User: The target is the ArnR1-like winged helix-turn-helix domain-containing protein from a Candidatus Woesearchaeota archaeon.

Target sequence: MISDVAYLTRSEKKKQILQILEKPKTPTQISKLLKMHRSSASKILLQMEKKQFVKCLNPDDKMARYYQATEKGLKVLKELEEIEK

Starting nanobody, numbered sequentially along the chain: QVQLQESGGGLVQPGGSLRLSCAASGSTSSIEYMGWYRQPPGKQREWVATISRLGNAVYADSVKGRFAISRDNAKNTVYLQMNDLKPEDTAVYYCNAMTERSRSWGQGTQVTVSS

Computed backbone of the complex, before any changes:
């Protein structure tokens, strides 16, 4: 989707988060890998979940929430990466 | 629509093992994740494990190292291998399938760990 690709191009952090979520990670793991505040990672994950780019795999767990890129998210990421070549 | 059928529950002594199965039918190509939840007697349902279509698995801390989730894509079935069972694992176990916008649940299978 053109609007979905544009959504990712407006934020390098959203692109980077999606790139590392081919395998599940917690907001804490994401914050360490991308050298960002955990609260910023959590906020971005919630925004991306609303766009269905990522999904929480254990939404009822209170302690360690795992996120992973959806098939939609990975498809849009692949489209963006082809455009940027 | 996705339909889920659990099996493999039963009565087992502490330290024993059980293997739960969950067969999915219907619109199975829309399933992105499958998992297990459990509801202990008199308590709220709690998450146990989730596995992605590609086989990436995550577990609740209380079952890490004792439980293993796996899937057979050809049979549209996920399994929960439960080892070193403890009385606190007693619960109704529910299979869950997650699509882009919805969650489907099975009817549940009883696991009882008692001496």
């Amino acid at each position: 989707m053109i609007s979905d690709v544009a959504y990712l191009t407006r934020s390098e952090k959203k692109k980077q988060i999606l790139q590392i979520l081919e395998k599940p990670k917690t907001p804490t793991q994401i914050s360490k890998l991308l050298k960002m505040h955990r609260s910023s990672a959590s906020k971005i994950l919630l925004q991306m979940e609303k766009k269905q780019f990522v999904k929480c795999l254990n939404p009822d767990d209170k302690m360690a929430r795992y996120y992973q890129a959806t098939e939609k998210g990975l498809k849009v990421l692949k489209e963006l990466e082809e455009i940027e070549k | 629509q996705v339909q889920l059928q659990e099996s493999g529950g039963g009565l087992v002594q502490p330290g024993g093992s059980l293997r739960l199965s969950c067969a999915a039918s219907g619109s199975t190509s829309s399933i992105e994740y499958m998992g297990w939840y459990r509801q202990p007697p008199g308590k709220q349902r709690e998450w146990v494990a989730t596995i992605s279509r590609l086989g990436n698995a995550v577990y609740a801390d209380s079952v890490k190292g004792r439980f293993a989730i796996s899937r057979d894509n050809a049979k549209n079935t996920v399994y929960l291998q439960m080892n070193d069972l403890k009385p606190e694992d007693t619960a109704v176990y529910y299979c869950n399938a997650m699509t882009e916008r919805s969650r489907s649940w099975g009817q549940g299978t009883q696991v009882t760990v008692s001496s």

Expert: Every structure and outcome here is computed, and none is measured.

User: What's the predicted effect of the binder swap S52N?

Expert: Negative. Ser52 in CDR2 only grazes the target's Gln68, and Asn52 finds no lasting partner. The binder's Asn56 also loses its hold on target Pro24 and Gln68, so the larger side chain may unsettle the loop.

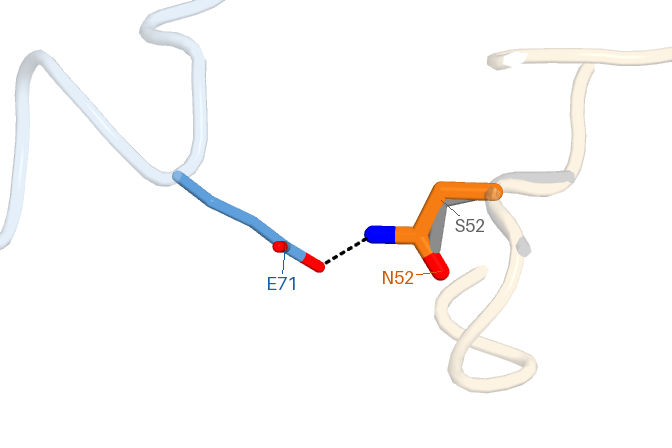
S52N near target Glu71, with the old binder overlaid on the new pose, the old side chain gray, the new one orange and target residues blue. Dashes in these pictures mark polar contacts in a single prediction; the description keeps to bonds found in a majority of the models.

User: Does N56H impair predicted binding?

Expert: No, it improves it. Like Asn56, His56 in CDR2 touches the target's Pro24 and hydrogen-bonds to Gln68, but it also reaches Lys23. The polar ring probably covers more of this target loop, although binder Arg53 loses its salt bridge to target Glu71. This becomes the working design.

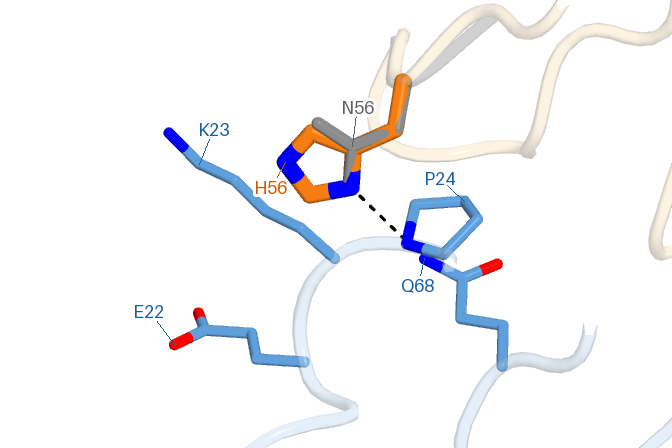
N56H with target Glu22, Lys23, Pro24 and Gln68.

User: Is T50I with Y59T bad news for modelled binding?

Expert: Yes, very bad, and the variant cannot be placed reliably. In CDR2, Thr50 rests against the target's Leu57 and hydrogen-bonds to its backbone, while Tyr59 just brushes target Tyr66. Isoleucine lacks threonine's hydroxyl, which may matter, but the swaps cannot be judged separately.

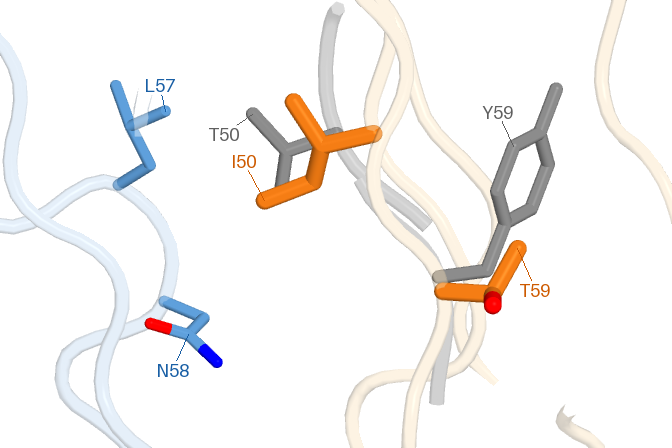
T50I and Y59T with target Leu57 and Asn58.

User: What does S52N do to predicted binding with His56 present?

Expert: It weakens it greatly. Ser52 again has only a faint contact with the target's Gln68, and with Asn52 no dependable pose emerges. That small contact doesn't explain so large a loss.

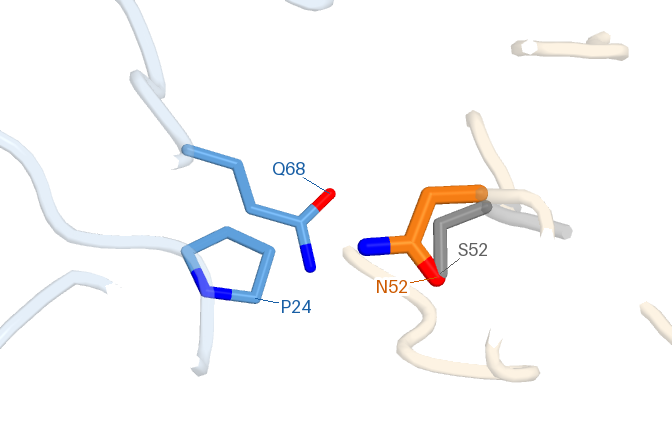
S52N with target Pro24 and Gln68.

User: Do Y33L and E100L together impair computed binding?

Expert: Yes, and the binder sits differently. Tyr33 in CDR1 lies against the target's Lys55 and Leu57 and hydrogen-bonds to Gln68, whereas Leu33 meets only Leu57 and Tyr66. In CDR3, Leu100 keeps Glu100's main-chain hydrogen bond to target Lys55 but trades Gln52 for Leu57 and Gln68. Either swap could be responsible.

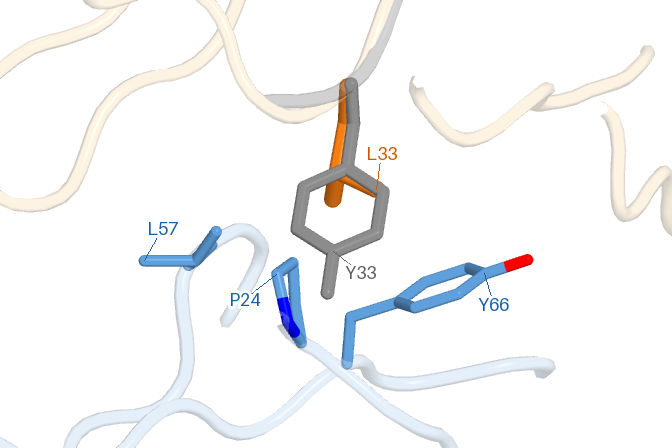
Y33L with target Pro24, Leu57 and Tyr66.

User: Is E100L alone bad news for predicted binding?

Expert: No, neither good nor bad. Leu100 still touches the target's Gln52 and adds Thr70, but the main-chain bond to Lys55 goes, perhaps an even trade. This points to Y33L as the likelier problem in the previous pair. The working design keeps Glu100.

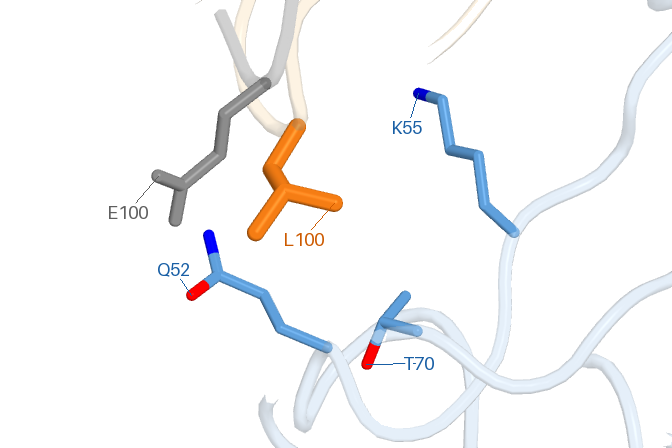
E100L with target Gln52, Lys55 and Thr70.

User: What's the expected effect of Y33L with V58I?

Expert: Strongly negative, with no trustworthy pose. Leucine has neither the ring nor the hydroxyl that Tyr33 offers the target's Lys55, Leu57 and Gln68. Isoleucine also adds bulk where Val58 in CDR2 meets target Pro24 and Tyr66, so the blame may be shared.

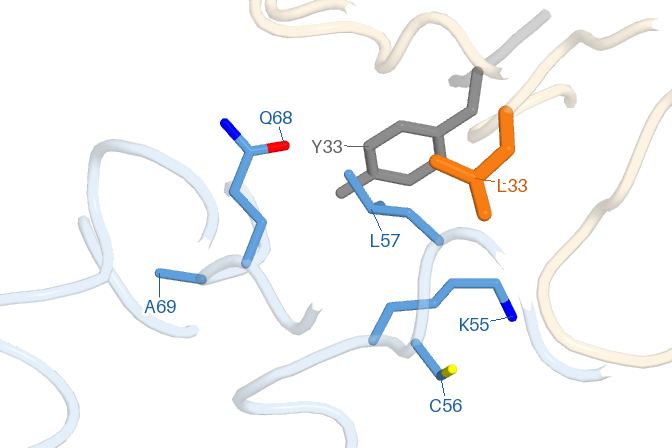
Y33L with target Lys55, Leu57 and Gln68.

User: Does E100R impair modelled binding?

Expert: No, it is left about intact. Arg100 keeps the contact with the target's Gln52 and drops the main-chain bond to Lys55, while binder Arg53 regains its salt bridge to target Glu71. Charge at position 100 seems to matter little here, and the swap isn't kept.

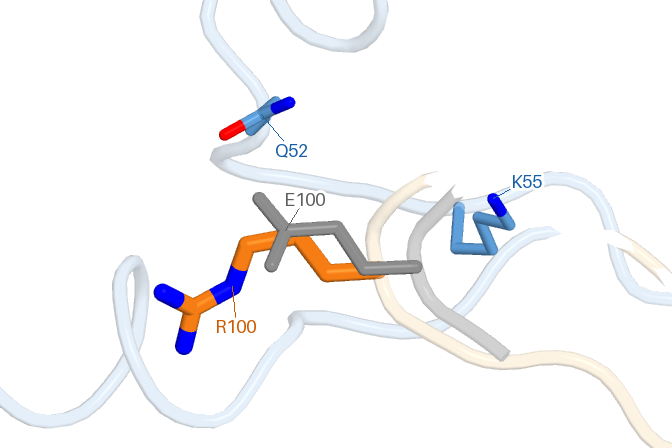
E100R with target Gln52 and Lys55.

User: Is Y33W bad news for predicted binding?

Expert: No, it's good news. Trp33 preserves tyrosine's contacts with the target's Lys55 and Leu57 and the hydrogen bond to Gln68, and extends to Thr70. Binder Glu32 now touches target Glu71 and hydrogen-bonds to its backbone, and Arg53 pairs with Glu71 again. The broad indole, which can still donate a hydrogen bond, plausibly seats CDR1 better. Trp33 joins the working design.

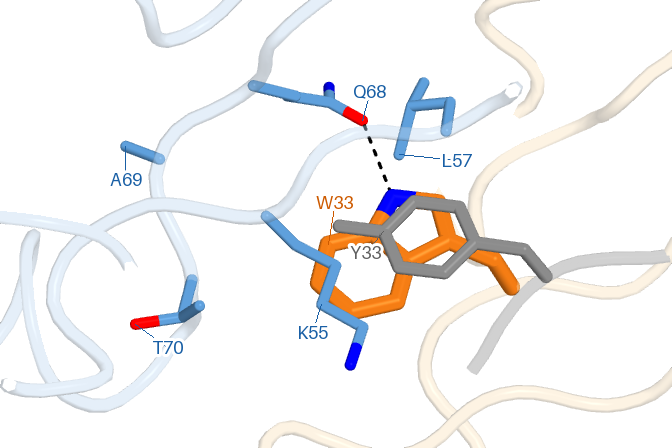
Y33W with target Lys55, Leu57, Gln68 and Thr70.

User: What's the predicted effect of S52N and E100L together now?

Expert: Positive. Asn52 settles against the target's Gln68, which serine only skims. Glu100, in this design, touches target Thr70 and bonds to the Lys72 backbone; Leu100 touches Gln52 and Thr70 and bonds through its main chain to Lys55. Binder Met98 also gains Lys55.

The binder does give up the Tyr37 contact with target Asp60, the Trp47 contact with Asp61 and Thr50's hydrogen bond to Leu57. Neither swap helped alone alongside Tyr33, so the gain may depend on their pairing or on Trp33. Both enter the working design.

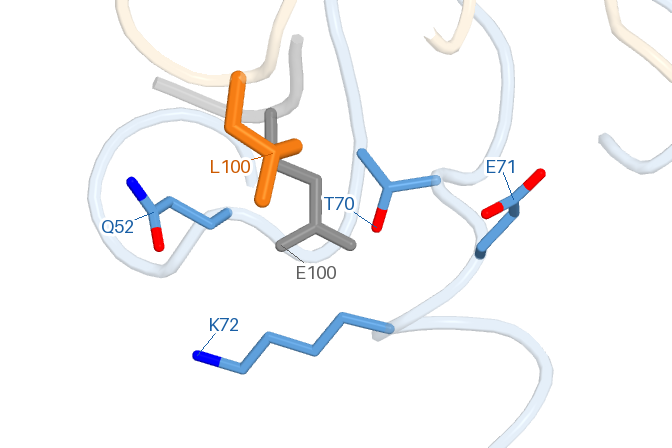
E100L with target Gln52, Thr70, Glu71 and Lys72.

User: Does W33F impair computed binding?

Expert: Yes, severely. Phe33 still touches the target's Lys55, Leu57 and Gln68, but it falls short of Thr70 and its ring cannot hydrogen-bond to Gln68. An aromatic ring alone appears insufficient.

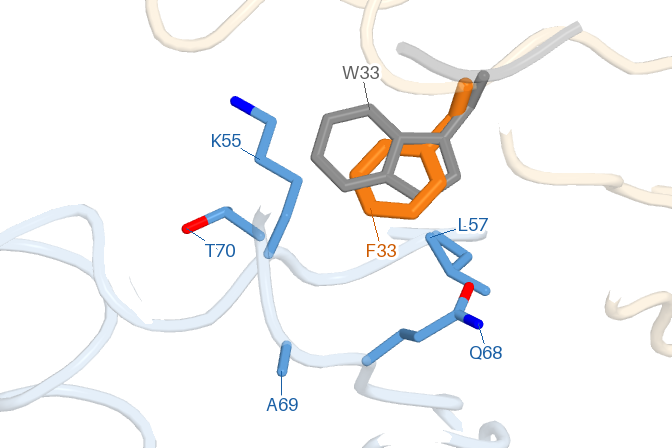
W33F with target Lys55, Leu57, Gln68 and Thr70.

User: Is E32K bad news for predicted binding?

Expert: Yes, very. Lys32 in CDR1 replaces a like-charge pairing with a salt bridge to the target's helical Glu71. However, it loses Glu32's close fit against Thr70 and Glu71 and the hydrogen bond to the Glu71 backbone. That fit seems worth more than matching the charges.

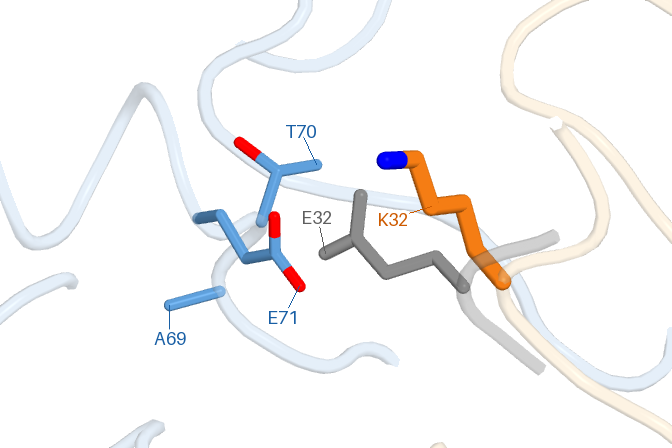
E32K with target Ala69, Thr70 and Glu71.

User: What's the modelled effect of R103L on binding?

Expert: Negative. Arg103 in CDR3 forms a salt bridge with Asp60 in a target loop. Leu103 cannot, and touches Leu57 in a changed pose. The charge pair probably helps orient the binder.

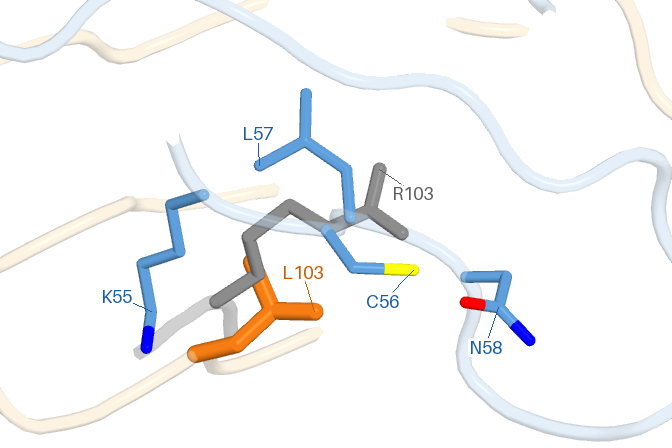
R103L with target Lys55, Leu57 and Asn58.

User: Does R101P impair expected binding?

Expert: Yes, greatly. Arg101 in CDR3 hardly reaches the target's Gln52, and Pro101 has no consistent contact. The contacts don't account for this, though proline's rigid backbone may distort the loop.

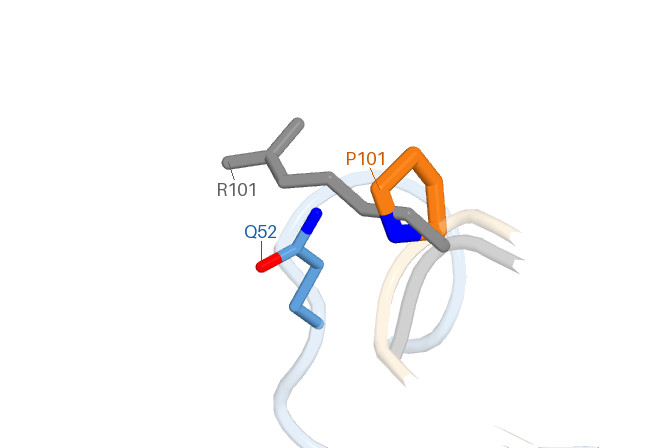
R101P with target Gln52.

User: Is W33Y bad news for predicted binding at this stage?

Expert: Yes, very bad. Tyr33 keeps the target's Lys55 and Leu57 but loses Thr70 and the Gln68 hydrogen bond, and binder Glu32 also leaves Thr70. Binder Tyr37 regains target Asp60, Thr50 bonds to the Leu57 backbone again, and Asn52 bonds to Gln68, yet these don't compensate. As with phenylalanine, the smaller ring seems unable to span the site.

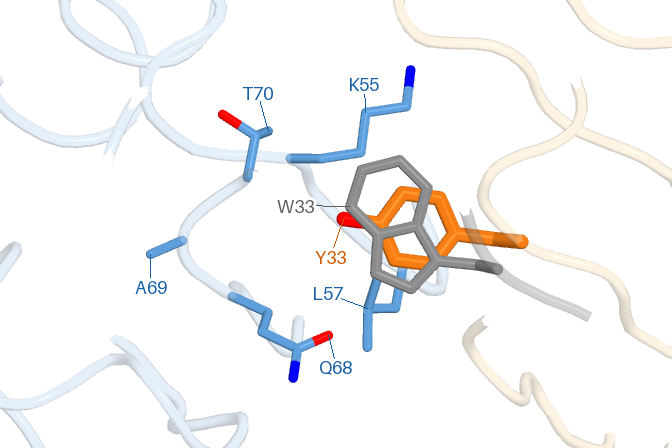
W33Y with target Lys55, Leu57, Gln68 and Thr70.

User: What's the computed effect of V58N with L100Y?

Expert: Strongly negative, and the binder's placement becomes uncertain. Asn58 puts a polar amide where valine meets the target's Pro24 and Tyr66. Tyr100 puts a bulky ring where leucine fits by target Gln52 and Thr70. Either could be the cause.

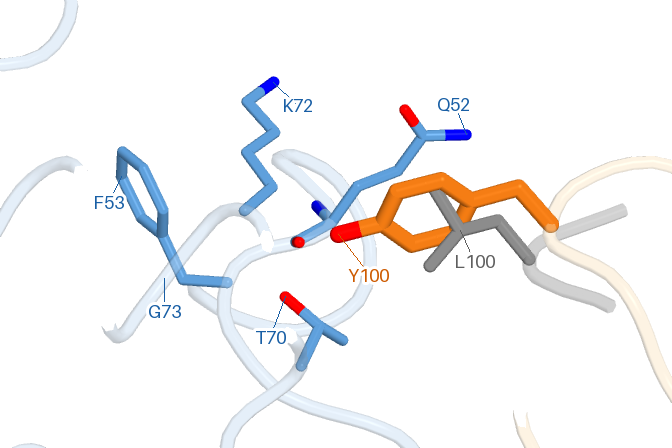
L100Y with target Gln52, Thr70 and Lys72.

User: Which design is best overall?

Expert: The working design carrying Y33W, S52N, N56H and E100L. Its predicted binding is far better than the start's, and its interface is modelled with confidence.

Final sequence: QVQLQESGGGLVQPGGSLRLSCAASGSTSSIEWMGWYRQPPGKQREWVATINRLGHAVYADSVKGRFAISRDNAKNTVYLQMNDLKPEDTAVYYCNAMTLRSRSWGQGTQVTVSS

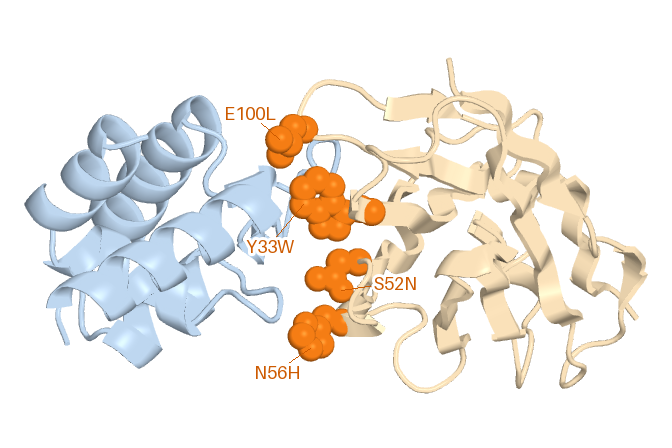
The final complex, with the target pale blue, the binder pale orange and side chains that differ from the start as orange spheres.

User: What does this target want from a binder?

Expert: The predictions favor tryptophan at binder position 33, spanning the target's Lys55, Leu57 and Thr70 and hydrogen-bonding to Gln68. Beside it they favor Glu32, bonded to the target's Glu71 backbone, and at 56 a polar histidine ring, which ends up against target Glu22 and Lys23. Binder Arg103 supplies a positive charge for target Asp60, as Arg53 does for Glu71.

Other support comes from binder Thr50 and Met98 at target Leu57, Val58 at Pro24 and Tyr66, and framework Trp47 at Asn58 and Tyr66. Asn52 and Leu100 are favored as a pair alongside Trp33.

The predictions argue against smaller side chains at 33, lysine at 32, proline at 101, leucine at 103, and Asn52 alone in a Tyr33 design. Swaps at 50, 58 and 59, and tyrosine at 100, fare poorly only as parts of pairs, so their individual costs remain unknown.